# Fitting a helical minibinder to a nucleotidyl transferase domain

The target, a polymerase nucleotidyl transferase domain-containing protein, posed a problem of mixed chemistry. Its site combined charged side chains on strands, aromatic rings on helices, and a loop offering both nonpolar surface and exposed backbone. Covering nonpolar surface is generally favorable, whereas stripping water from a polar group is costly unless the binder supplies a partner. Every structure and binding effect described here was computed rather than measured.

Target sequence: MITQKQINEVVEVIVSKFKPEKIILFGSYASGTPTEESDLDLLVIKDSDVPSRLQNREVRKVTSGLKIPIDVIVKTKNDFEKYKDIVGTIIYPANKFGRVVYESR

Starting minibinder, 75 residues: SKDKERKVIMFAYFIQELGKKELKKAFGSVTINLYEKLNKYIERVVDYDELDDMSEEELRKLALMLIKKFIKKEQ

Backbone model:
């Protein structure tokens, strides 16, 4: 099981190296139903001209050394605002049922 | 662009509607965890920039194909 201390460590690493605008915890750790096999599901929102797929690669590199099973999805702020109400995207359930664990000013 | 946004919304509609039907058929119900797993799978395998070049029919076929692939992986 991934602990709250480990969640805080993951968030801190992402914030320090990537400087996102927001991080949303979603999935089983957000709903309180994790198993030993559950990944830590994070949606990272970064206001950037860099395409989301390249940002996904960079965040995964940054977190790979932590030895925590993390499932990270990066979206631009523009895409988050466009699609947060569109049900057939991952952004919708992450926004609707997730928990904000970091937000910049 | 507006054209890309429209194609993404159209594709999301097909994922929602076809996903609901196919997941219910395969698993009997659609839990929020199963729904999130499908959407994570789609997010990982789809290049959303390439949807702009696809017709409505092509988007629907792609959505159904990916949902069926997901179901096979989950079974």
């Amino acid at each position: 099981m991934i602990t709250q201390k480990q969640i805080n460590e993951v968030v801190e690493v992402i914030v320090s190296k990537f400087k996102p605008e927001k991080i949303i915890l979603f999935g089983s750790y957000a709903s309180g139903t994790p198993t030993e096999e559950s990944d830590l599901d994070l949606l990272v929102i970064k206001d950037s001209d860099v395409p989301s797929r390249l940002q996904n690669r960079e965040v995964r590199k940054v977190t790979s050394g932590l030895k925590i099973p993390i499932d990270v999805i990066v979206k631009t702020k523009n895409d988050f605002e466009k699609y947060k109400d569109i049900v057939g995207t991952i952004i919708y359930p992450a926004n609707k049922f997730g928990r904000v664990v970091y937000e910049s000013r | 662009s507006k054209d890309k946004e429209r194609k993404v919304i159209m594709f999301a509609y097909f994922i929602q509607e076809l996903g609901k039907k196919e997941l219910k058929k395969a698993f009997g119900s659609v839990t929020i965890n199963l729904y999130e797993k499908l959407n994570k799978y789609i997010e990982r395998v789809v290049d959303y920039d390439e949807l702009d070049d696809m017709s409505e029919e092509e988007l629907r076929k792609l959505a159904l194909m990916l949902i069926k692939k997901f179901i096979k992986k989950e079974q």

Two binder helices formed the starting interface. Helix 1 ran along target K82, Y83 and the loop from I86 to G88. Helix 2 reached from that loop across target P93, I90 and F26 to the charged target residues D41, D71 and K75. Each round was made from, and compared with, the best design so far, called the working design. Below, residues belong to the binder unless marked as the target's.

## The polar side chains of helix 2

Round 1 made the substitution E43M, and predicted binding was weaker. E43 had rested against target I73 and I90 while forming a salt bridge with target K75. Methionine offered nonpolar length but no charge, so the missing bridge was a plausible cause, although the variant could not be placed reliably on the target. E43 stayed.

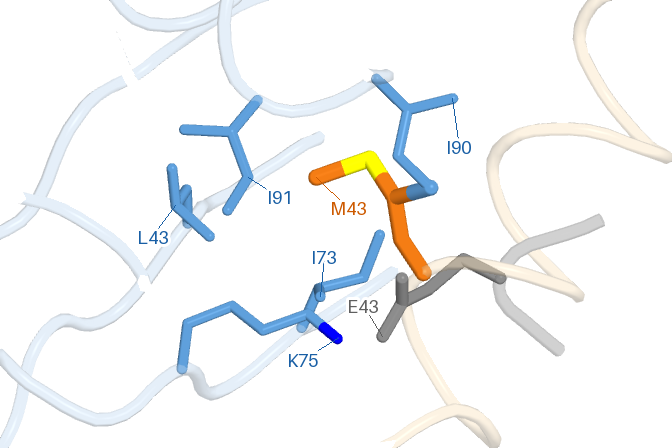
E43M near target I73, K75 and I90, with the old side chain in gray, the new one in orange and target residues in blue. Here and below, any dashes link polar atoms that lie close in one sampled model; a bond that most other predictions lack is treated as absent in the text.

Round 2 combined Y35F and E36P, which ranked far lower. Y35 had made a hydrogen bond to the backbone of target V87, and both original residues had touched target P93. The variant had no dependable bound model. Phenylalanine lacks the hydroxyl for that bond, and proline tends to break a helix, so either could have contributed.

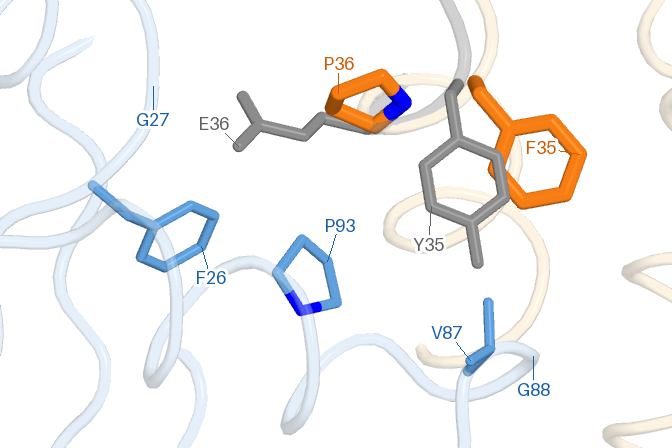
Y35F and E36P, overlaid on the earlier design's pose, with target F26, V87, G88 and P93.

In round 3, R44D with D47E came out behind in the prediction. R44 had formed a salt bridge with target D71, despite lying near the positive target R60, while D47, in the following loop, had only grazed target R53. Aspartate at position 44 probably exchanged attraction to target D71 for repulsion, but the variant's placement was too uncertain to show this. The starting sequence remained the working design.

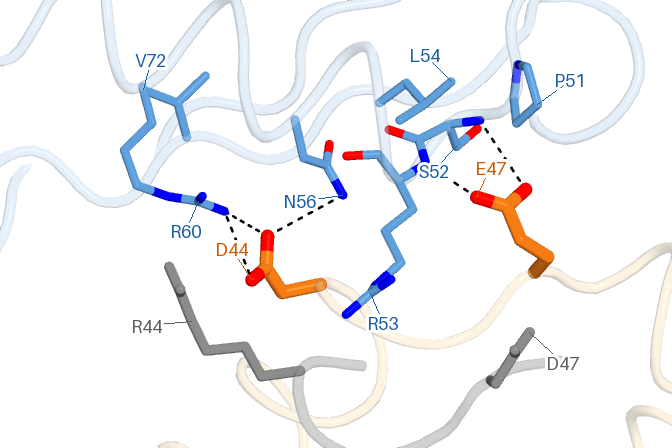
R44D and D47E beside target R53, N56 and R60.

## The target loop and the surfaces under helix 2

Round 4 introduced Q16A in helix 1 and I32L in helix 2, a pair strongly favored by the calculation. Alanine kept the contact that glutamine had made with target V87. Leucine settled against the ring of target F97, which isoleucine had scarcely reached. Better nonpolar contact and the helix-forming tendency of both new residues may have helped, though their shares could not be separated. Both entered the working design.

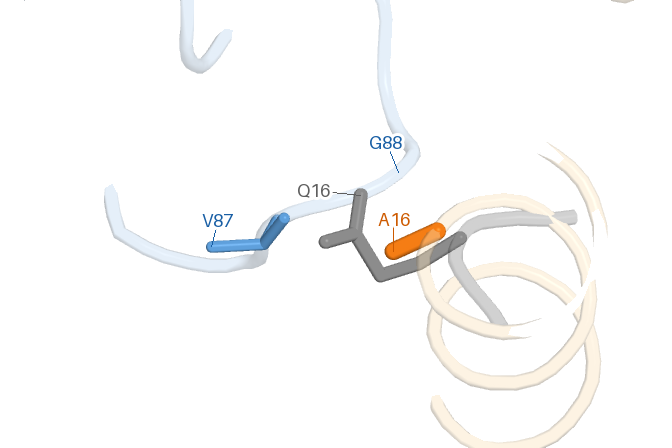
Q16A next to target V87 and G88.

With E43W and V46Q in round 5, predicted binding was much weaker. No trustworthy bound arrangement emerged. Tryptophan removed the charge that had paired with target K75 and added a bulky ring where E43 had met target I73 and I90. V46, a loop residue, had lacked a consistent target contact, making position 43 the likelier source of the loss. Neither was kept.

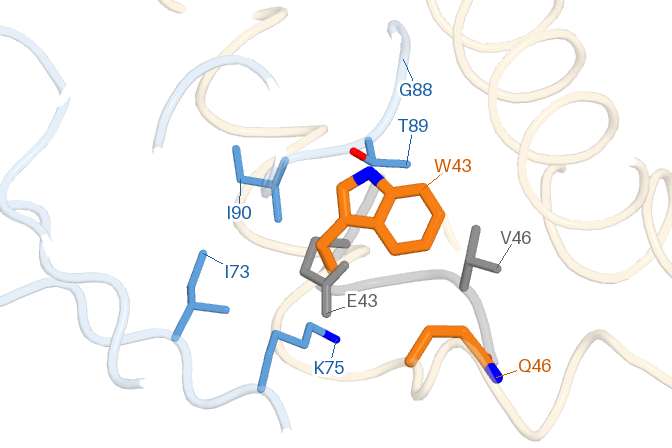
E43W and V46Q with target I73, K75 and I90.

Round 6 tested A16T alone, and it ranked far lower. Alanine's contact with target V87 gave way to a hydrogen bond with the backbone of target G88. Elsewhere, Y48 gained contact with target Y83, but I9 lost it, and L32 left target F97. Threonine branches at its beta carbon, close to the backbone, and may have strained or shifted the helix by more than a hydrogen bond could repay.

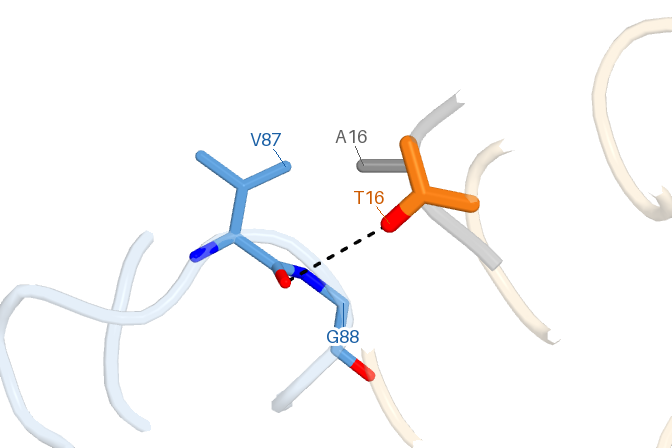
A16T beside target V87 and G88.

The single substitution of round 7, E36I, came out ahead in the prediction. Glutamate had leaned on target P93, whereas isoleucine reached both P93 and target F26. A hydrocarbon side chain presumably suited these nonpolar rings better than a carboxylate. The gain came even though N39 lost contact with target T89, K40 with target F26, and R44 its salt bridge to target D71. I36 was carried forward.

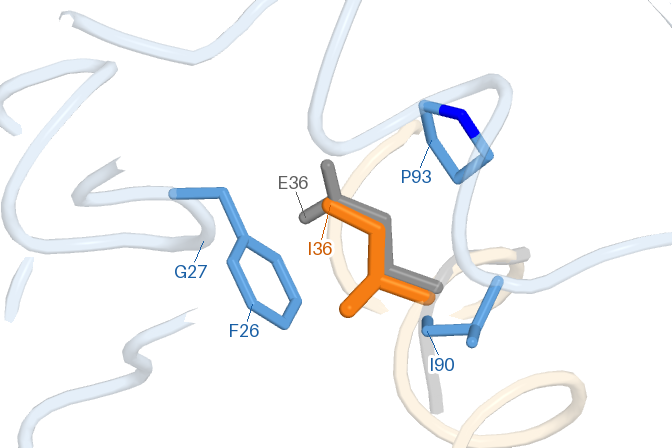
E36I among target F26, G27, I90 and P93.

Round 8 paired A16V with L32M and was disfavored by the calculation. The new side chains still met target V87 and F97, respectively, but I9 slipped off target Y83 and K40 off target I90. Gains elsewhere did not compensate: the R44 bridge to target D71 returned, the V45 backbone bonded to target R53, and Y48 reached target Y83. Valine shares threonine's branching and may have caused similar strain, although flexible methionine could also have been responsible.

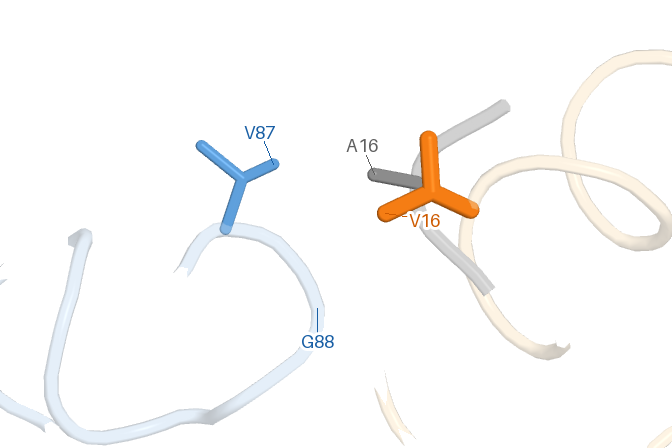
A16V with target V87 and G88.

## The patch around target F26, P93 and F97

In round 9, E5Y and I36F together fell far behind in the prediction. Y5 kept the helix 1 contacts with target K82 and Y83. F36 extended beyond target F26 and P93 to target G27, A94 and F97, while K40 stopped packing against target D71. The ring may have crowded the patch, or removing a negative charge beside target K82 may have hurt. Wider contact did not ensure a higher rank.

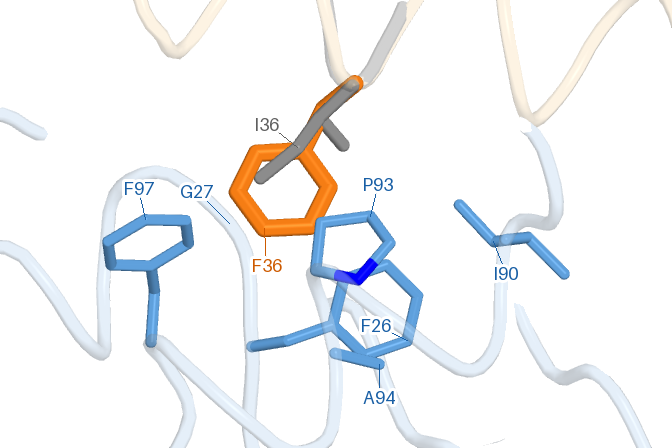
I36F with target F26, G27, P93, A94 and F97.

Round 10 brought A12S and I36M, and predicted binding was far weaker. S12, in helix 1, still lay against target G88, and M36 against target F26 and P93. K40 lost its packing with target D71, while R44 regained its bridge there but approached the like-charged target R60. These shifts did not readily explain so large a drop. Burying a serine hydroxyl and immobilizing methionine were both possible costs.

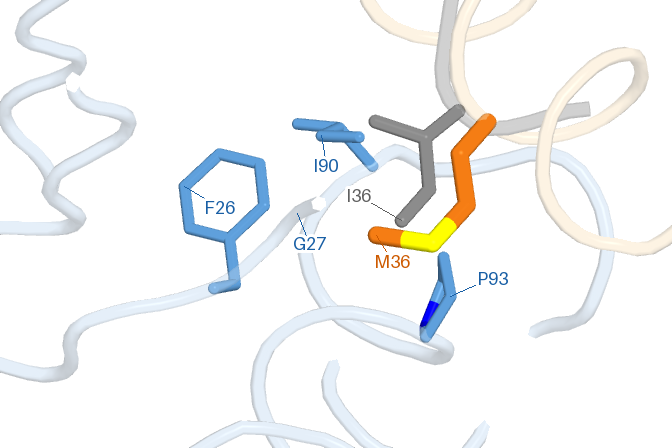
I36M near target F26, I90 and P93.

L32E, alone in round 11, ranked lower. Leucine had rested on target F97, but glutamate only brushed that ring and target S31. This isolated change suggested that position 32 contributed through nonpolar contact, which a charged, water-seeking side chain supplied poorly.

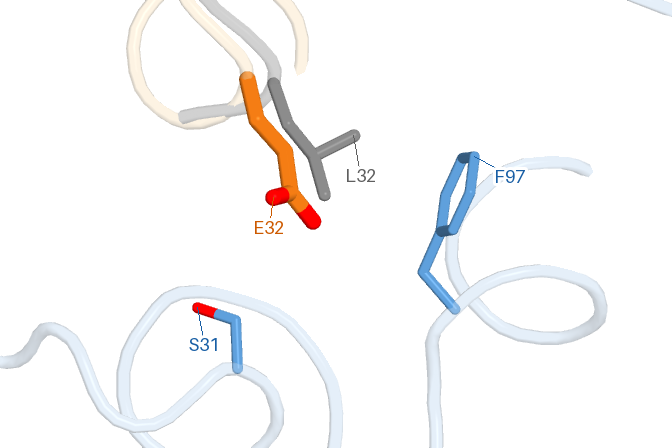
L32E beside target S31 and F97.

Round 12 combined L32I with I36Y, and the calculation strongly disfavored the result. Back at isoleucine, position 32 lost its hold on target F97. Y36 touched target F26, G27 and P93 and hydrogen-bonded to the backbone of that proline, while K40 regained target F26 and R44 its bridge to target D71. The lost leucine contact, an oversized ring at position 36, or both apparently outweighed these additions. The working design retained L32 and I36.

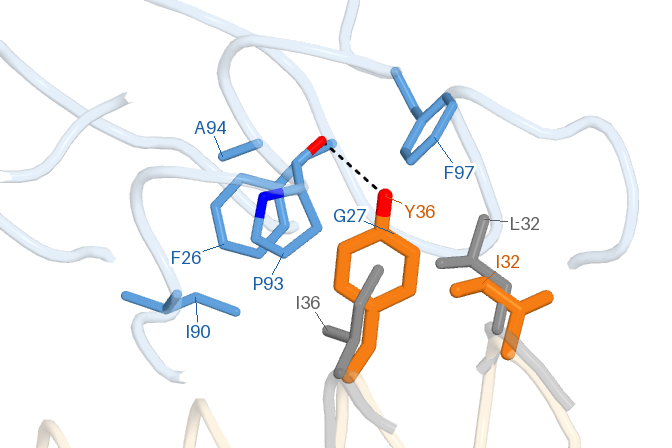
I36Y and L32I with target F26, G27, P93 and F97.

## The charged strands and the loop beside helix 1

In round 13, E43I with R44N ranked much lower. I43 preserved the contacts with target I73 and I90 but could not pair with target K75. R44 had been making a backbone hydrogen bond to target R53, whereas N44 found no lasting partner. E5 also lost target Y83, and K40 lost target I90. The missing polar interactions were a likely cause, with neither substitution isolated here.

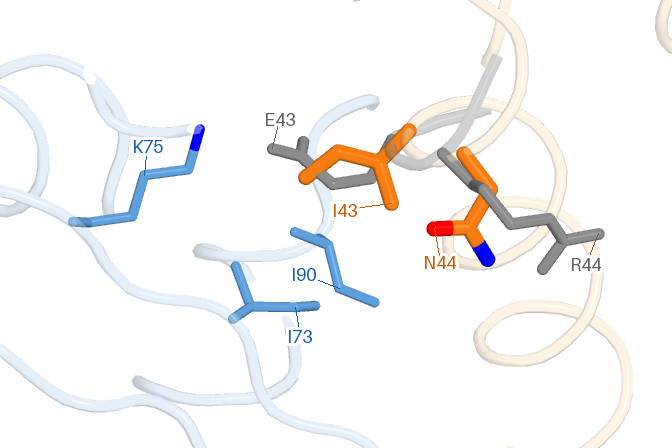
E43I and R44N with target I73, K75 and I90.

Round 14 made Y13K in helix 1 and Y35W in helix 2, and predicted binding was stronger. Y13 had skimmed target I86 and V87, and lysine skimmed only the latter. Y35, by then hydrogen-bonded to the backbone of target G88, became a tryptophan in only light contact with target V87, G88 and P93. I15 newly met target G88, perhaps reflecting a small resettling of helix 1, but the contacts did not clearly explain the gain. Both substitutions joined the working design.

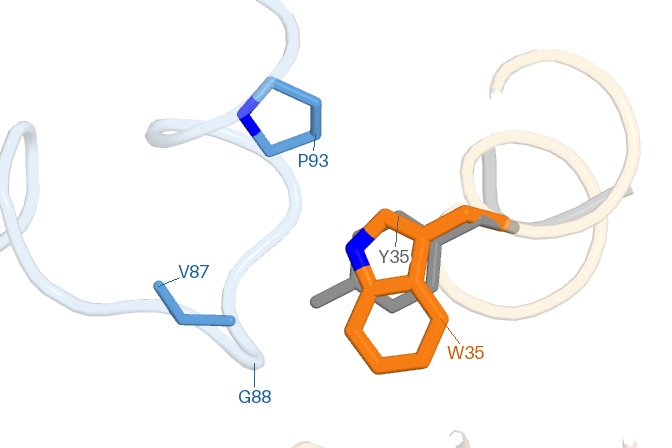
Y35W near target V87, G88 and P93.

V8L and A16Y, both in helix 1, came out behind in the prediction for round 15. L8 still touched target Y83 and Y16 still touched target V87, but I9 lost contact with target Y83 and I86. The larger side chains may have propped the helix away from the surface at that residue's expense.

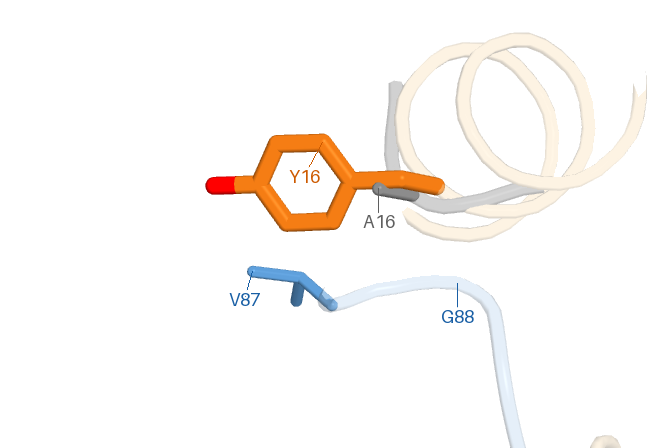
A16Y beside target V87 and G88.

Round 16 tried D3R with A16E, leaving predicted binding essentially unchanged. Position 3, early in helix 1, had no regular target partner in either form. E16 maintained the contact with target V87, and W35 gained packing and a backbone hydrogen bond with that valine. Position 16 therefore seemed able to accept a longer side chain, unless the substitutions offset each other. The working design kept D3 and A16.

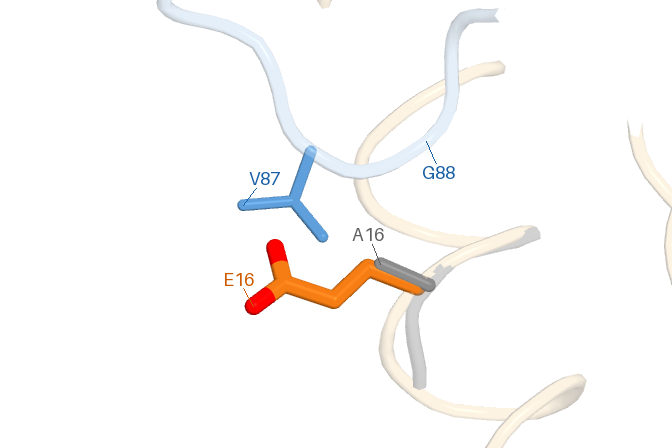
A16E next to target V87 and G88.

In round 17, V8M with K40F was disfavored by the calculation. M8 stayed against target Y83. K40, in helix 2, had formed salt bridges with target D41 and D71 and touched target I90. Phenylalanine kept those neighbors and added target F26, V72 and I73, while R44 moved near the positive target R60. Covering the aspartates without a countercharge probably cost more than the added packing returned, though V8M may have contributed.

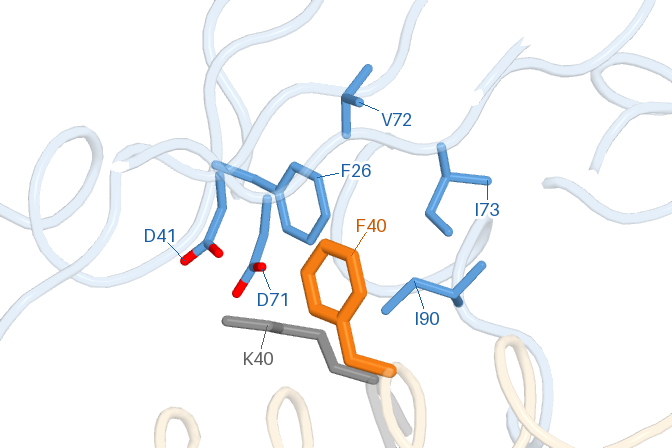
K40F among target F26, D41, D71, I73 and I90.

Round 18 tested E43I alone, and it ranked lower. Isoleucine again preserved the packing against target I73 and I90 while giving up the salt bridge to target K75. W35 gained contact and a backbone hydrogen bond with target V87, without making up the difference. Together with the methionine and tryptophan variants, this pointed to the negative charge as the valuable feature of E43.

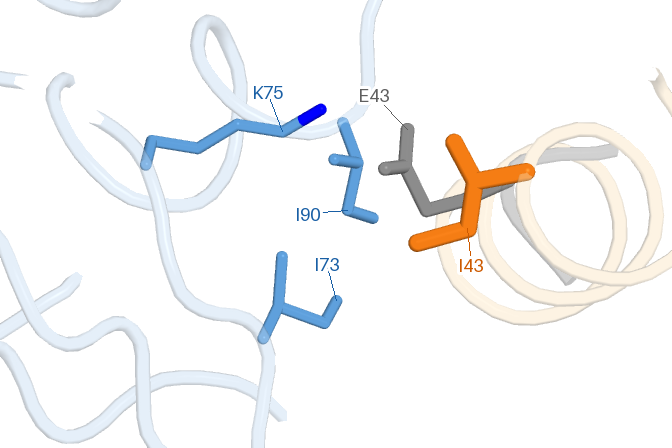
E43I beside target I73, K75 and I90.

## The interface as a whole

The best design overall came from round 14 and carried Y13K, Q16A, I32L, Y35W and E36I. It ranked far higher than the start, and its interface was modelled with confidence.

Final sequence: SKDKERKVIMFAKFIAELGKKELKKAFGSVTLNLWIKLNKYIERVVDYDELDDMSEEELRKLALMLIKKFIKKEQ

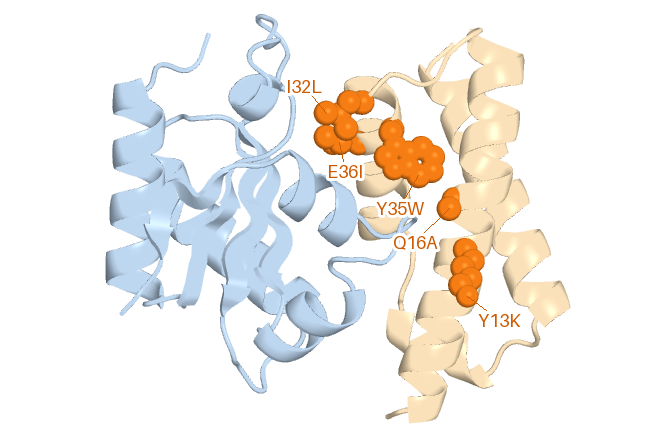
The whole final complex, with the target in pale blue, the binder in pale orange and side chains that differ from the start as orange spheres.

Along helix 2, the predictions favored complementary charges over the target's strands: K40 against target D41 and D71, and E43 against target K75. Every variant with a nonpolar replacement at either position ranked lower, even when packing was preserved or extended. Nearby, N39 rested on target I90, and the V46 backbone bonded to target R53. Over the target's rings, the preference was for medium-sized aliphatic side chains, with L32 on target F97 and I36 on target F26 and P93. Glutamate did less well at both. Proline, methionine and aromatic residues at position 36 appeared only in strongly disfavored pairs, and W35 was favored only as tested, alongside K13.

Along helix 1, the predictions favored a close fit, with E5 paired to target K82, V8 and I9 on target Y83, A12 and I15 on target G88, and A16 on target V87. Position 16 appeared to tolerate glutamate, but threonine was strongly disfavored, and pairs containing valine or tyrosine there fell behind, as did pairs that enlarged V8 or A12. Overall, the calculation favored keeping the salt bridges at positions 40 and 43, matching nonpolar patches with side chains of suitable shape, and avoiding bulk that adds local contact while displacing its neighbors.